User: The target is a carrier domain-containing protein from Pseudoalteromonas.

Target sequence: MNSAELKSFFSDFLEQRGVEVAEGDIEQYNFVEEGALDSFELLSMILQIESQFGVKVTPSELMDESNAQLGALINTILAK

Starting antibody Fv, numbered sequentially along each chain: VH: QVQLKQSDAELVKPGASVKISCKASGYDIARFPLHWVKQKPEQGLDWIGYILPGFEFIKYNEKFKDKVTLTADKSSSTASMHLNSLTSEDSAVYFCKRAYKGEEYWGQGTTLTVSS VL: DILMTQSHKFMSTSVGDRVSITCKASQDISKSLAWYQQKPGRSPKVLIYSASRRATGVPDRFTGSGSGTDFTLTISNVQSEDLTDYFCQQRYSSPMTFGVGTKLELK

Here is the predicted structure of the unmutated complex.
């Protein structure tokens, strides 16, 4: 599991749900505060991260301000 | 059709508590984040927080976390904001809104007047 | 908290004109900015999100631009119903914060 794989996962996850984020913007993107995903999409994201990467992300971690941008969230996941 | 209908205006005394409700129709209230916003004349808007019932998560603006409690009841399709220990600084119009991507639905607003 | 500054509280224009309303963030917020319209006694209405994406049902005369700290809402061919209040909101980090607004008035 590396940064490129996680970026690809988040980009694909968002795109499949109608959220297009330009490549140069992805690490600064805050999908929570932008209102990009609903309750069930957020839960699905947690479940898919665990299924694909073996890493558990809690709702609190996903929503934590220190992980607000995807770049920061990816680093948090990589450190687990 | 998605609609958010808020409870009627309130006139309350300092020190009291009040519950402002926001009844949703046309969608499952558990699915989308429901935000609360405070608007005072000439002072603009303050974001209070949101509740995301299907994700079992509530986020508060730190400024309001000791003043406000957010709840949602799926069976009645109603979100509520409880404000405690009211002062004149709490006098405002309060809005609920559902936001998802570029689509937003706002309640009509509830005027709270805290007066001695 | 991220401070959102709208330097003009009032702006005068005429029907048919082009006007630009500005908003400055106290730090880099990337493209995480929304523009709202609010008519007196009414709830706010989102016009633009993600700095430049038009919300559903919003006329083409409303365009948003900018990234980082400097953002602009442009209204081309101003209509009489456009003569009301406009404010920005950052959606980059919690707490989400608003500008105090710009009132667009008839010249």

Model: All structures and outcomes here are model predictions, untested by experiment.

User: What does heavy-chain K59I do? The lysine forms salt bridges with target E33 and E65.

Model: This variant is predicted to bind much more weakly. Isoleucine only grazes target M63 and E65. Losing a positive charge beside these glutamates is the likely cost, and the parent sequence stays.

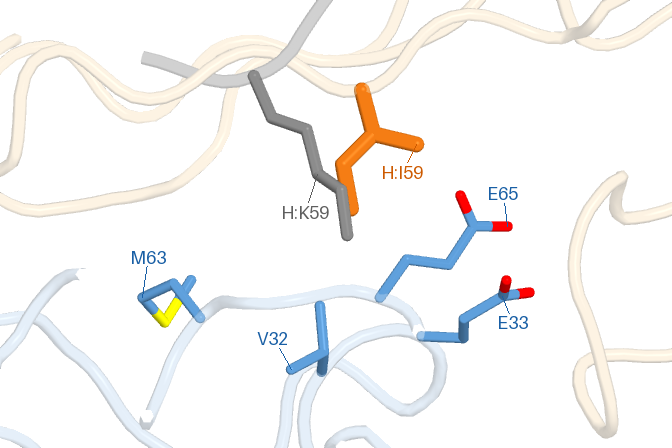
Heavy-chain K59I near target V32, E33, M63 and E65, with the old side chain gray, the new one orange and target residues blue. In every panel, a dashed line is a polar contact in that particular model; the text goes by what most predictions agree on, which may be fewer bonds.

User: And light-chain Y92R? The tyrosine rests against target Q28 and Q69, and its backbone hydrogen-bonds to N30 and Q69.

Model: Predicted binding is far weaker. The pose shifts, and arginine pairs with target D25 instead. That salt bridge apparently cannot replace the tyrosine's contacts.

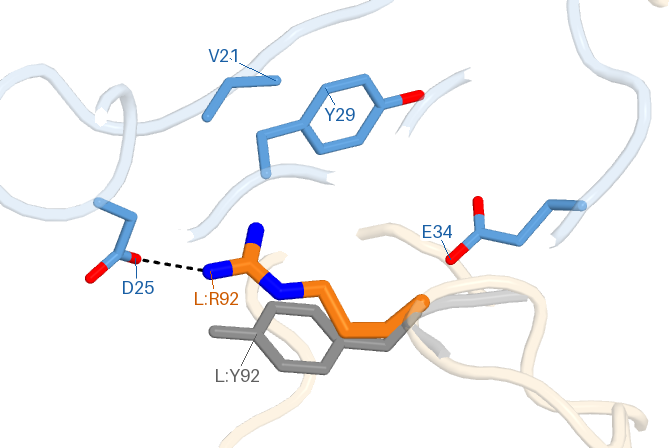
Light-chain Y92R near target V21, D25, Y29 and E34, with the old binder overlaid on the new pose.

User: What about light-chain Y92Q, replacing the same ring beside target Q28 and Q69?

Model: It is predicted to bind more weakly than the parent sequence. Glutamine keeps the backbone hydrogen bond to target N30 but loses Q28 and Q69. Both substitutions suggest that the flat ring helps seat this loop.

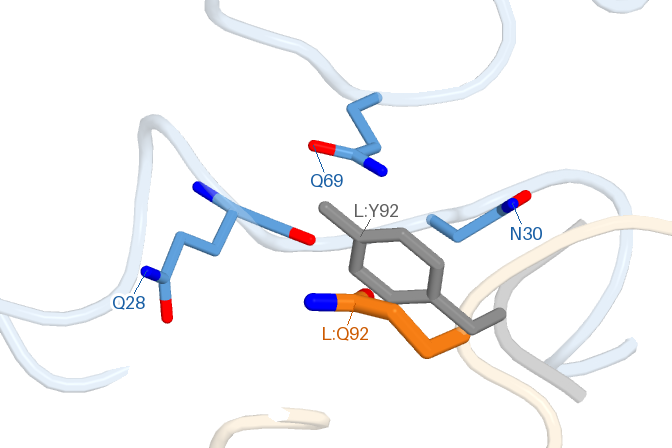
Light-chain Y92Q with target Q28, N30 and Q69.

User: Heavy-chain K101 touches target V19 and A36 and hydrogen-bonds to the backbone of R17, G35 and A36. What happens with K101L?

Model: Much weaker binding is predicted, and no reliable pose emerges. Leucine's side chain cannot donate hydrogen bonds, so it probably fails to satisfy the backbone carbonyls that lysine reaches.

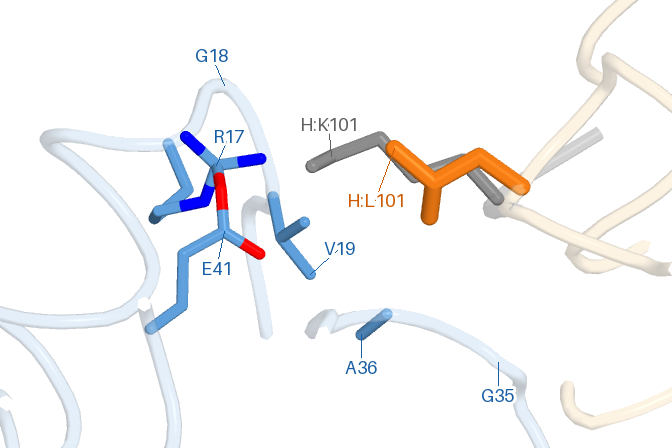
Heavy-chain K101L with target R17, V19, G35, A36 and E41.

User: How does heavy-chain Y100D fare? The tyrosine lies against target L37 and D38 and hydrogen-bonds to E41.

Model: The variant is predicted to bind far more weakly, and its placement is uncertain. Aspartate removes the ring and would bring negative charge near target D38 and E41, either of which could hurt.

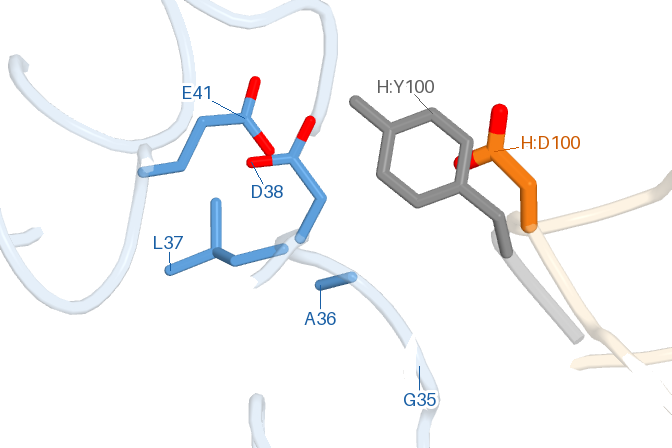
Heavy-chain Y100D overlaid on the earlier pose, near target L37, D38 and E41.

User: Light-chain S93 only brushes target N30 and E65. What does S93Y do?

Model: Predicted binding weakens sharply. The pose changes, the tyrosine's backbone hydrogen-bonds to target E34, and heavy-chain K101 loses its bonds to target G35 and A36. The ring may be too bulky for the original arrangement.

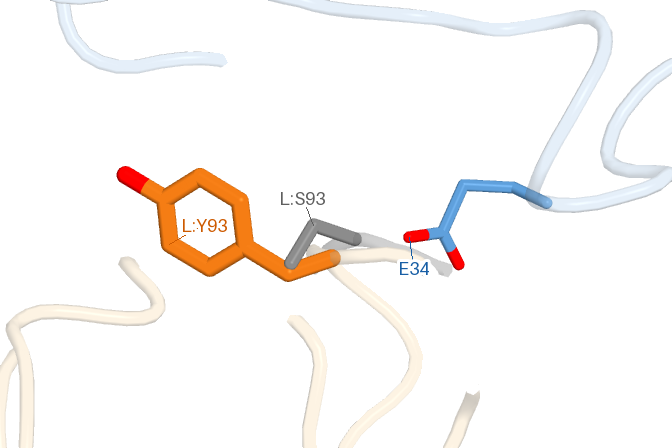
Light-chain S93Y beside target E34, with the old binder overlaid on the new pose.

User: And heavy-chain F57S, where phenylalanine sits against target M63?

Model: It is predicted to bind much more weakly. Serine still touches the methionine but presumably buries far less of it. Heavy-chain A30 and R31 also lose hydrogen bonds to target S39, suggesting that the ring steadies more than its own site.

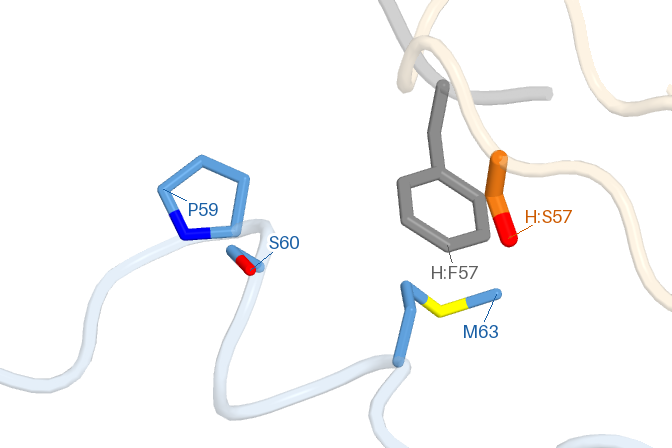
Heavy-chain F57S with target P59, S60 and M63.

User: Heavy-chain L52 contacts target S39. What comes of L52Y?

Model: Weaker binding is predicted. Tyrosine hydrogen-bonds to the backbone of target S39 and reaches L42 and M63, but heavy-chain R31 and F55 each give up some contact. The larger side chain may gain its place at its neighbours' expense.

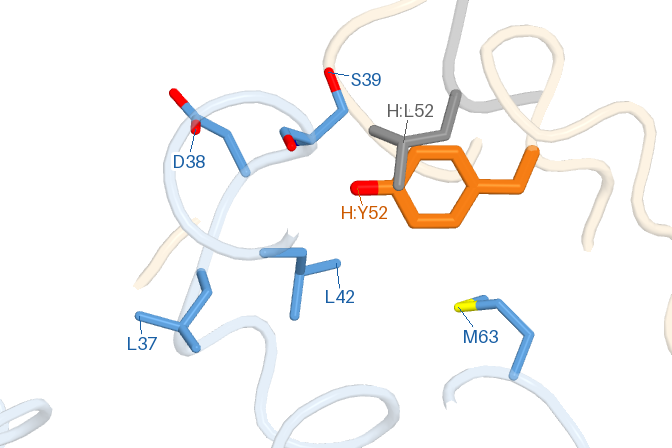
Heavy-chain L52Y with target L37, D38, S39, L42 and M63.

User: What about light-chain S94I? The serine's backbone hydrogen-bonds to target E65.

Model: This variant is predicted to bind more tightly and becomes the parent sequence. Isoleucine lies against target E33 and E65, plausibly covering the nonpolar stems of their side chains. Although some contacts elsewhere fade, heavy-chain Y50 gains a hydrogen bond to target E33, and light-chain D28 gains one to target Q28.

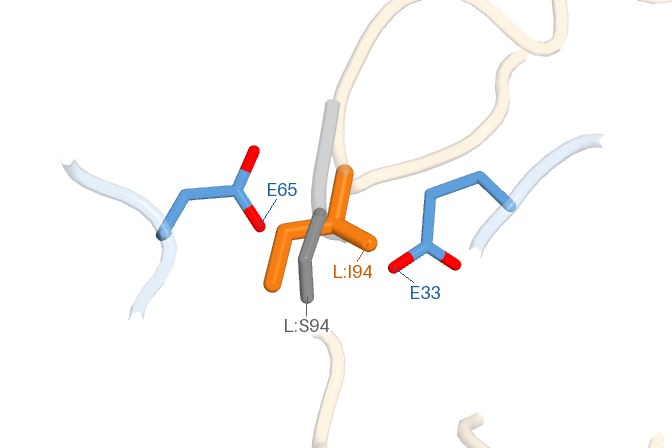
Light-chain S94I with target E33 and E65.

User: In this parent sequence, light-chain R91 makes only glancing contact with target N30, E33 and E34. What does R91N do?

Model: Predicted binding is much weaker, with no dependable pose. Such light contacts do not explain the loss, though arginine's charge may complement the nearby glutamates.

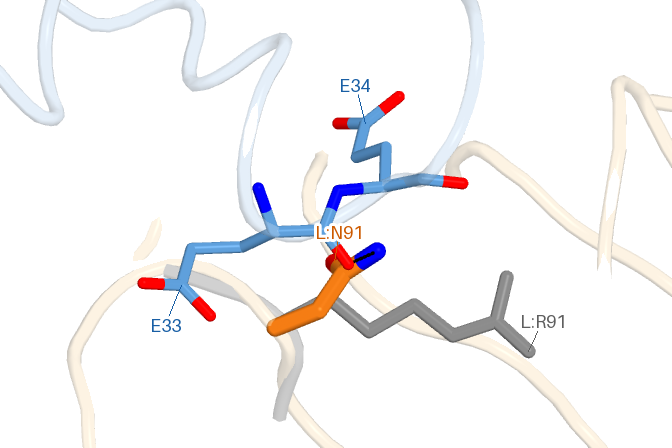
Light-chain R91N with target E33 and E34.

User: And light-chain S30E? The serine touches target Q28.

Model: It is predicted to bind far more weakly, and the complex cannot be placed with confidence. Glutamate is larger and may be repelled by nearby target D25.

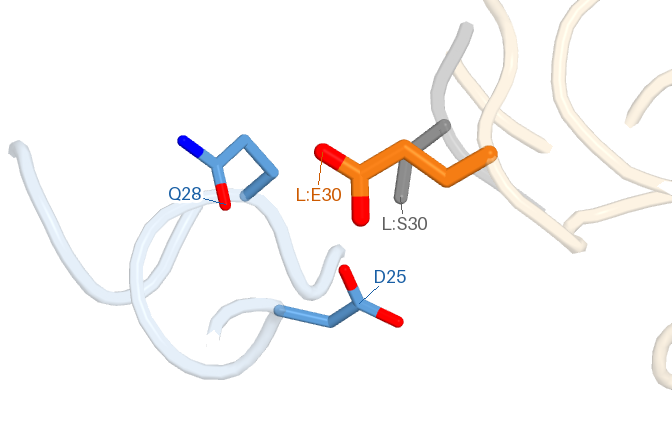
Light-chain S30E with target D25 and Q28.

User: What does light-chain R91A do to that arginine at the edge of target E33 and E34?

Model: Binding is predicted to be much weaker. Alanine makes no lasting contact, and heavy-chain Y50 loses its hydrogen bond to target E33. Asparagine and alanine are both shorter and uncharged, so arginine's reach, charge or both probably matter.

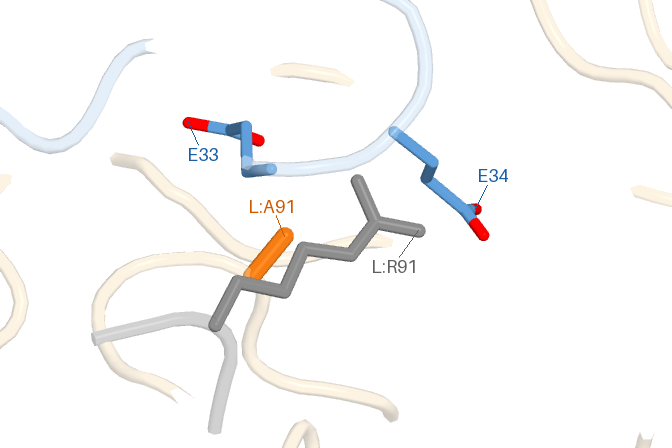
Light-chain R91A with target E33 and E34.

User: Heavy-chain R31 forms a salt bridge with target D38, hydrogen-bonds to S39 and touches F40. How does R31F fare?

Model: Far weaker binding is predicted, without a trustworthy pose. Phenylalanine might suit target F40, but it cannot pair with D38, which likely matters more.

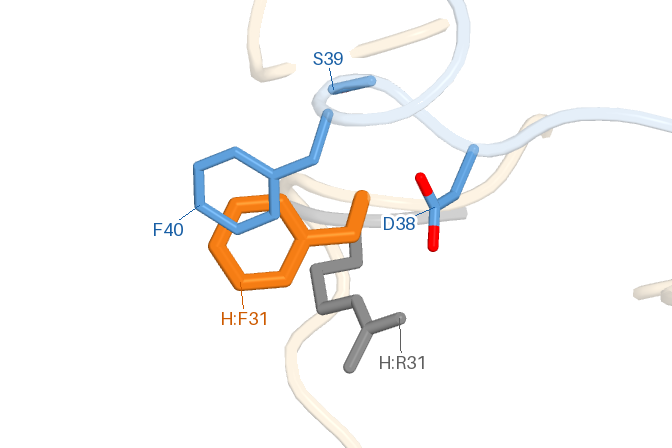
Heavy-chain R31F with target D38, S39 and F40.

User: Heavy-chain G54 has no consistent contact with the target. What happens with G54F?

Model: The variant is predicted to bind more tightly, so G54F joins light-chain S94I in the parent sequence. The ring settles against target S39, F40 and L43, probably covering a largely hydrophobic stretch of helix that glycine leaves open.

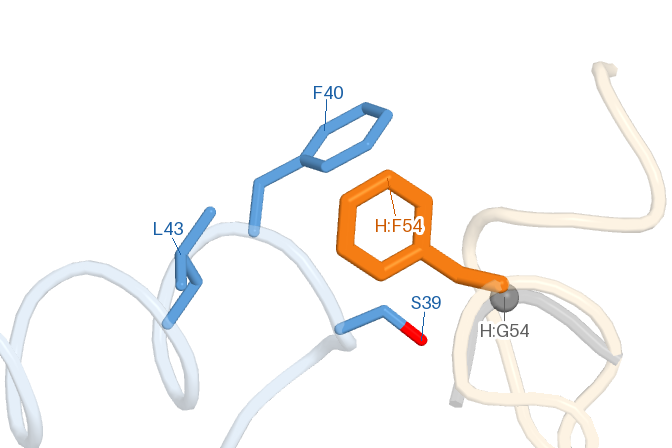
Heavy-chain G54F with target S39, F40 and L43.

User: And heavy-chain Y50H? The tyrosine hydrogen-bonds to target E33 and rests against both E33 and M63.

Model: It is predicted to bind more weakly. Histidine keeps the hydrogen bond but loses the packing, and heavy-chain K59 loses its salt bridge to target E65. The larger ring seems to contribute beyond its polar contact.

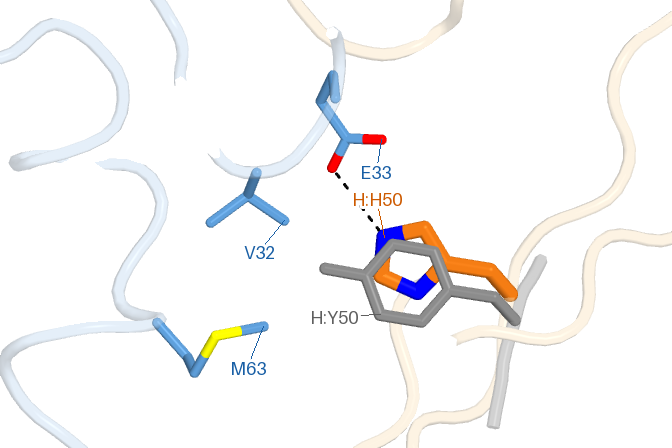
Heavy-chain Y50H with target V32, E33 and M63.

User: What about heavy-chain P33F? The proline has no stable contact with the target.

Model: Tighter binding is predicted, and the substitution is kept. Phenylalanine reaches target V32, L42 and M63, likely filling a hydrophobic gap. Heavy-chain K101 also gains a salt bridge to target E41, while light-chain S50 loses its hydrogen bond to target E34.

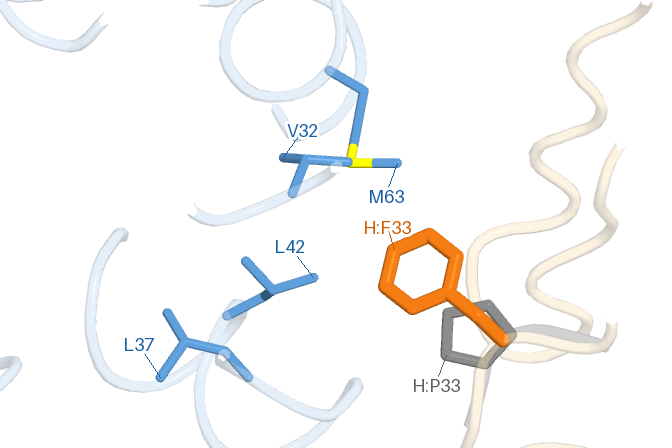
Heavy-chain P33F with target V32, L37, L42 and M63.

User: Which design is best overall?

Model: The one carrying heavy-chain P33F+G54F and light-chain S94I. It is predicted to bind much more tightly than the starting antibody, with a confidently modelled interface.

Final sequence: VH: QVQLKQSDAELVKPGASVKISCKASGYDIARFFLHWVKQKPEQGLDWIGYILPFFEFIKYNEKFKDKVTLTADKSSSTASMHLNSLTSEDSAVYFCKRAYKGEEYWGQGTTLTVSS VL: DILMTQSHKFMSTSVGDRVSITCKASQDISKSLAWYQQKPGRSPKVLIYSASRRATGVPDRFTGSGSGTDFTLTISNVQSEDLTDYFCQQRYSIPMTFGVGTKLELK

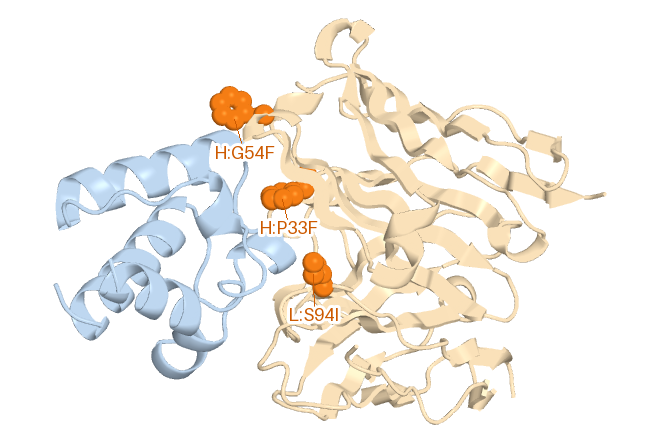
The final complex, with the target pale blue, the binder pale orange and side chains that differ from the start as orange spheres.

User: What does this target want from a binder?

Model: The predictions favor aromatic side chains over the target's hydrophobic patch of V32, F40, L42, L43, P59 and M63. Heavy-chain F33, Y50, F54, F55 and F57 cover it, and the gains here come from adding rings where the old residue makes no lasting contact.

Around that patch, they favor positive charge facing an acidic surface: heavy-chain R31 at target D38, heavy-chain K101 at target E41 and nearby backbone carbonyls, and light-chain R91 near target E34. Heavy-chain K59 is also worth keeping, although its salt bridges are not evident in the final model. Tyrosines suit heavy-chain 100 and light-chain 92, combining packing with hydrogen bonds, while isoleucine at light-chain 94 fits against target E33 and E65.

The predictions argue against removing those positive charges, shrinking the contacting rings, or placing acids at heavy-chain 100 or light-chain 30. Bulk is no general remedy either: tyrosine at heavy-chain 52 or light-chain 93 makes new contacts but disturbs existing ones.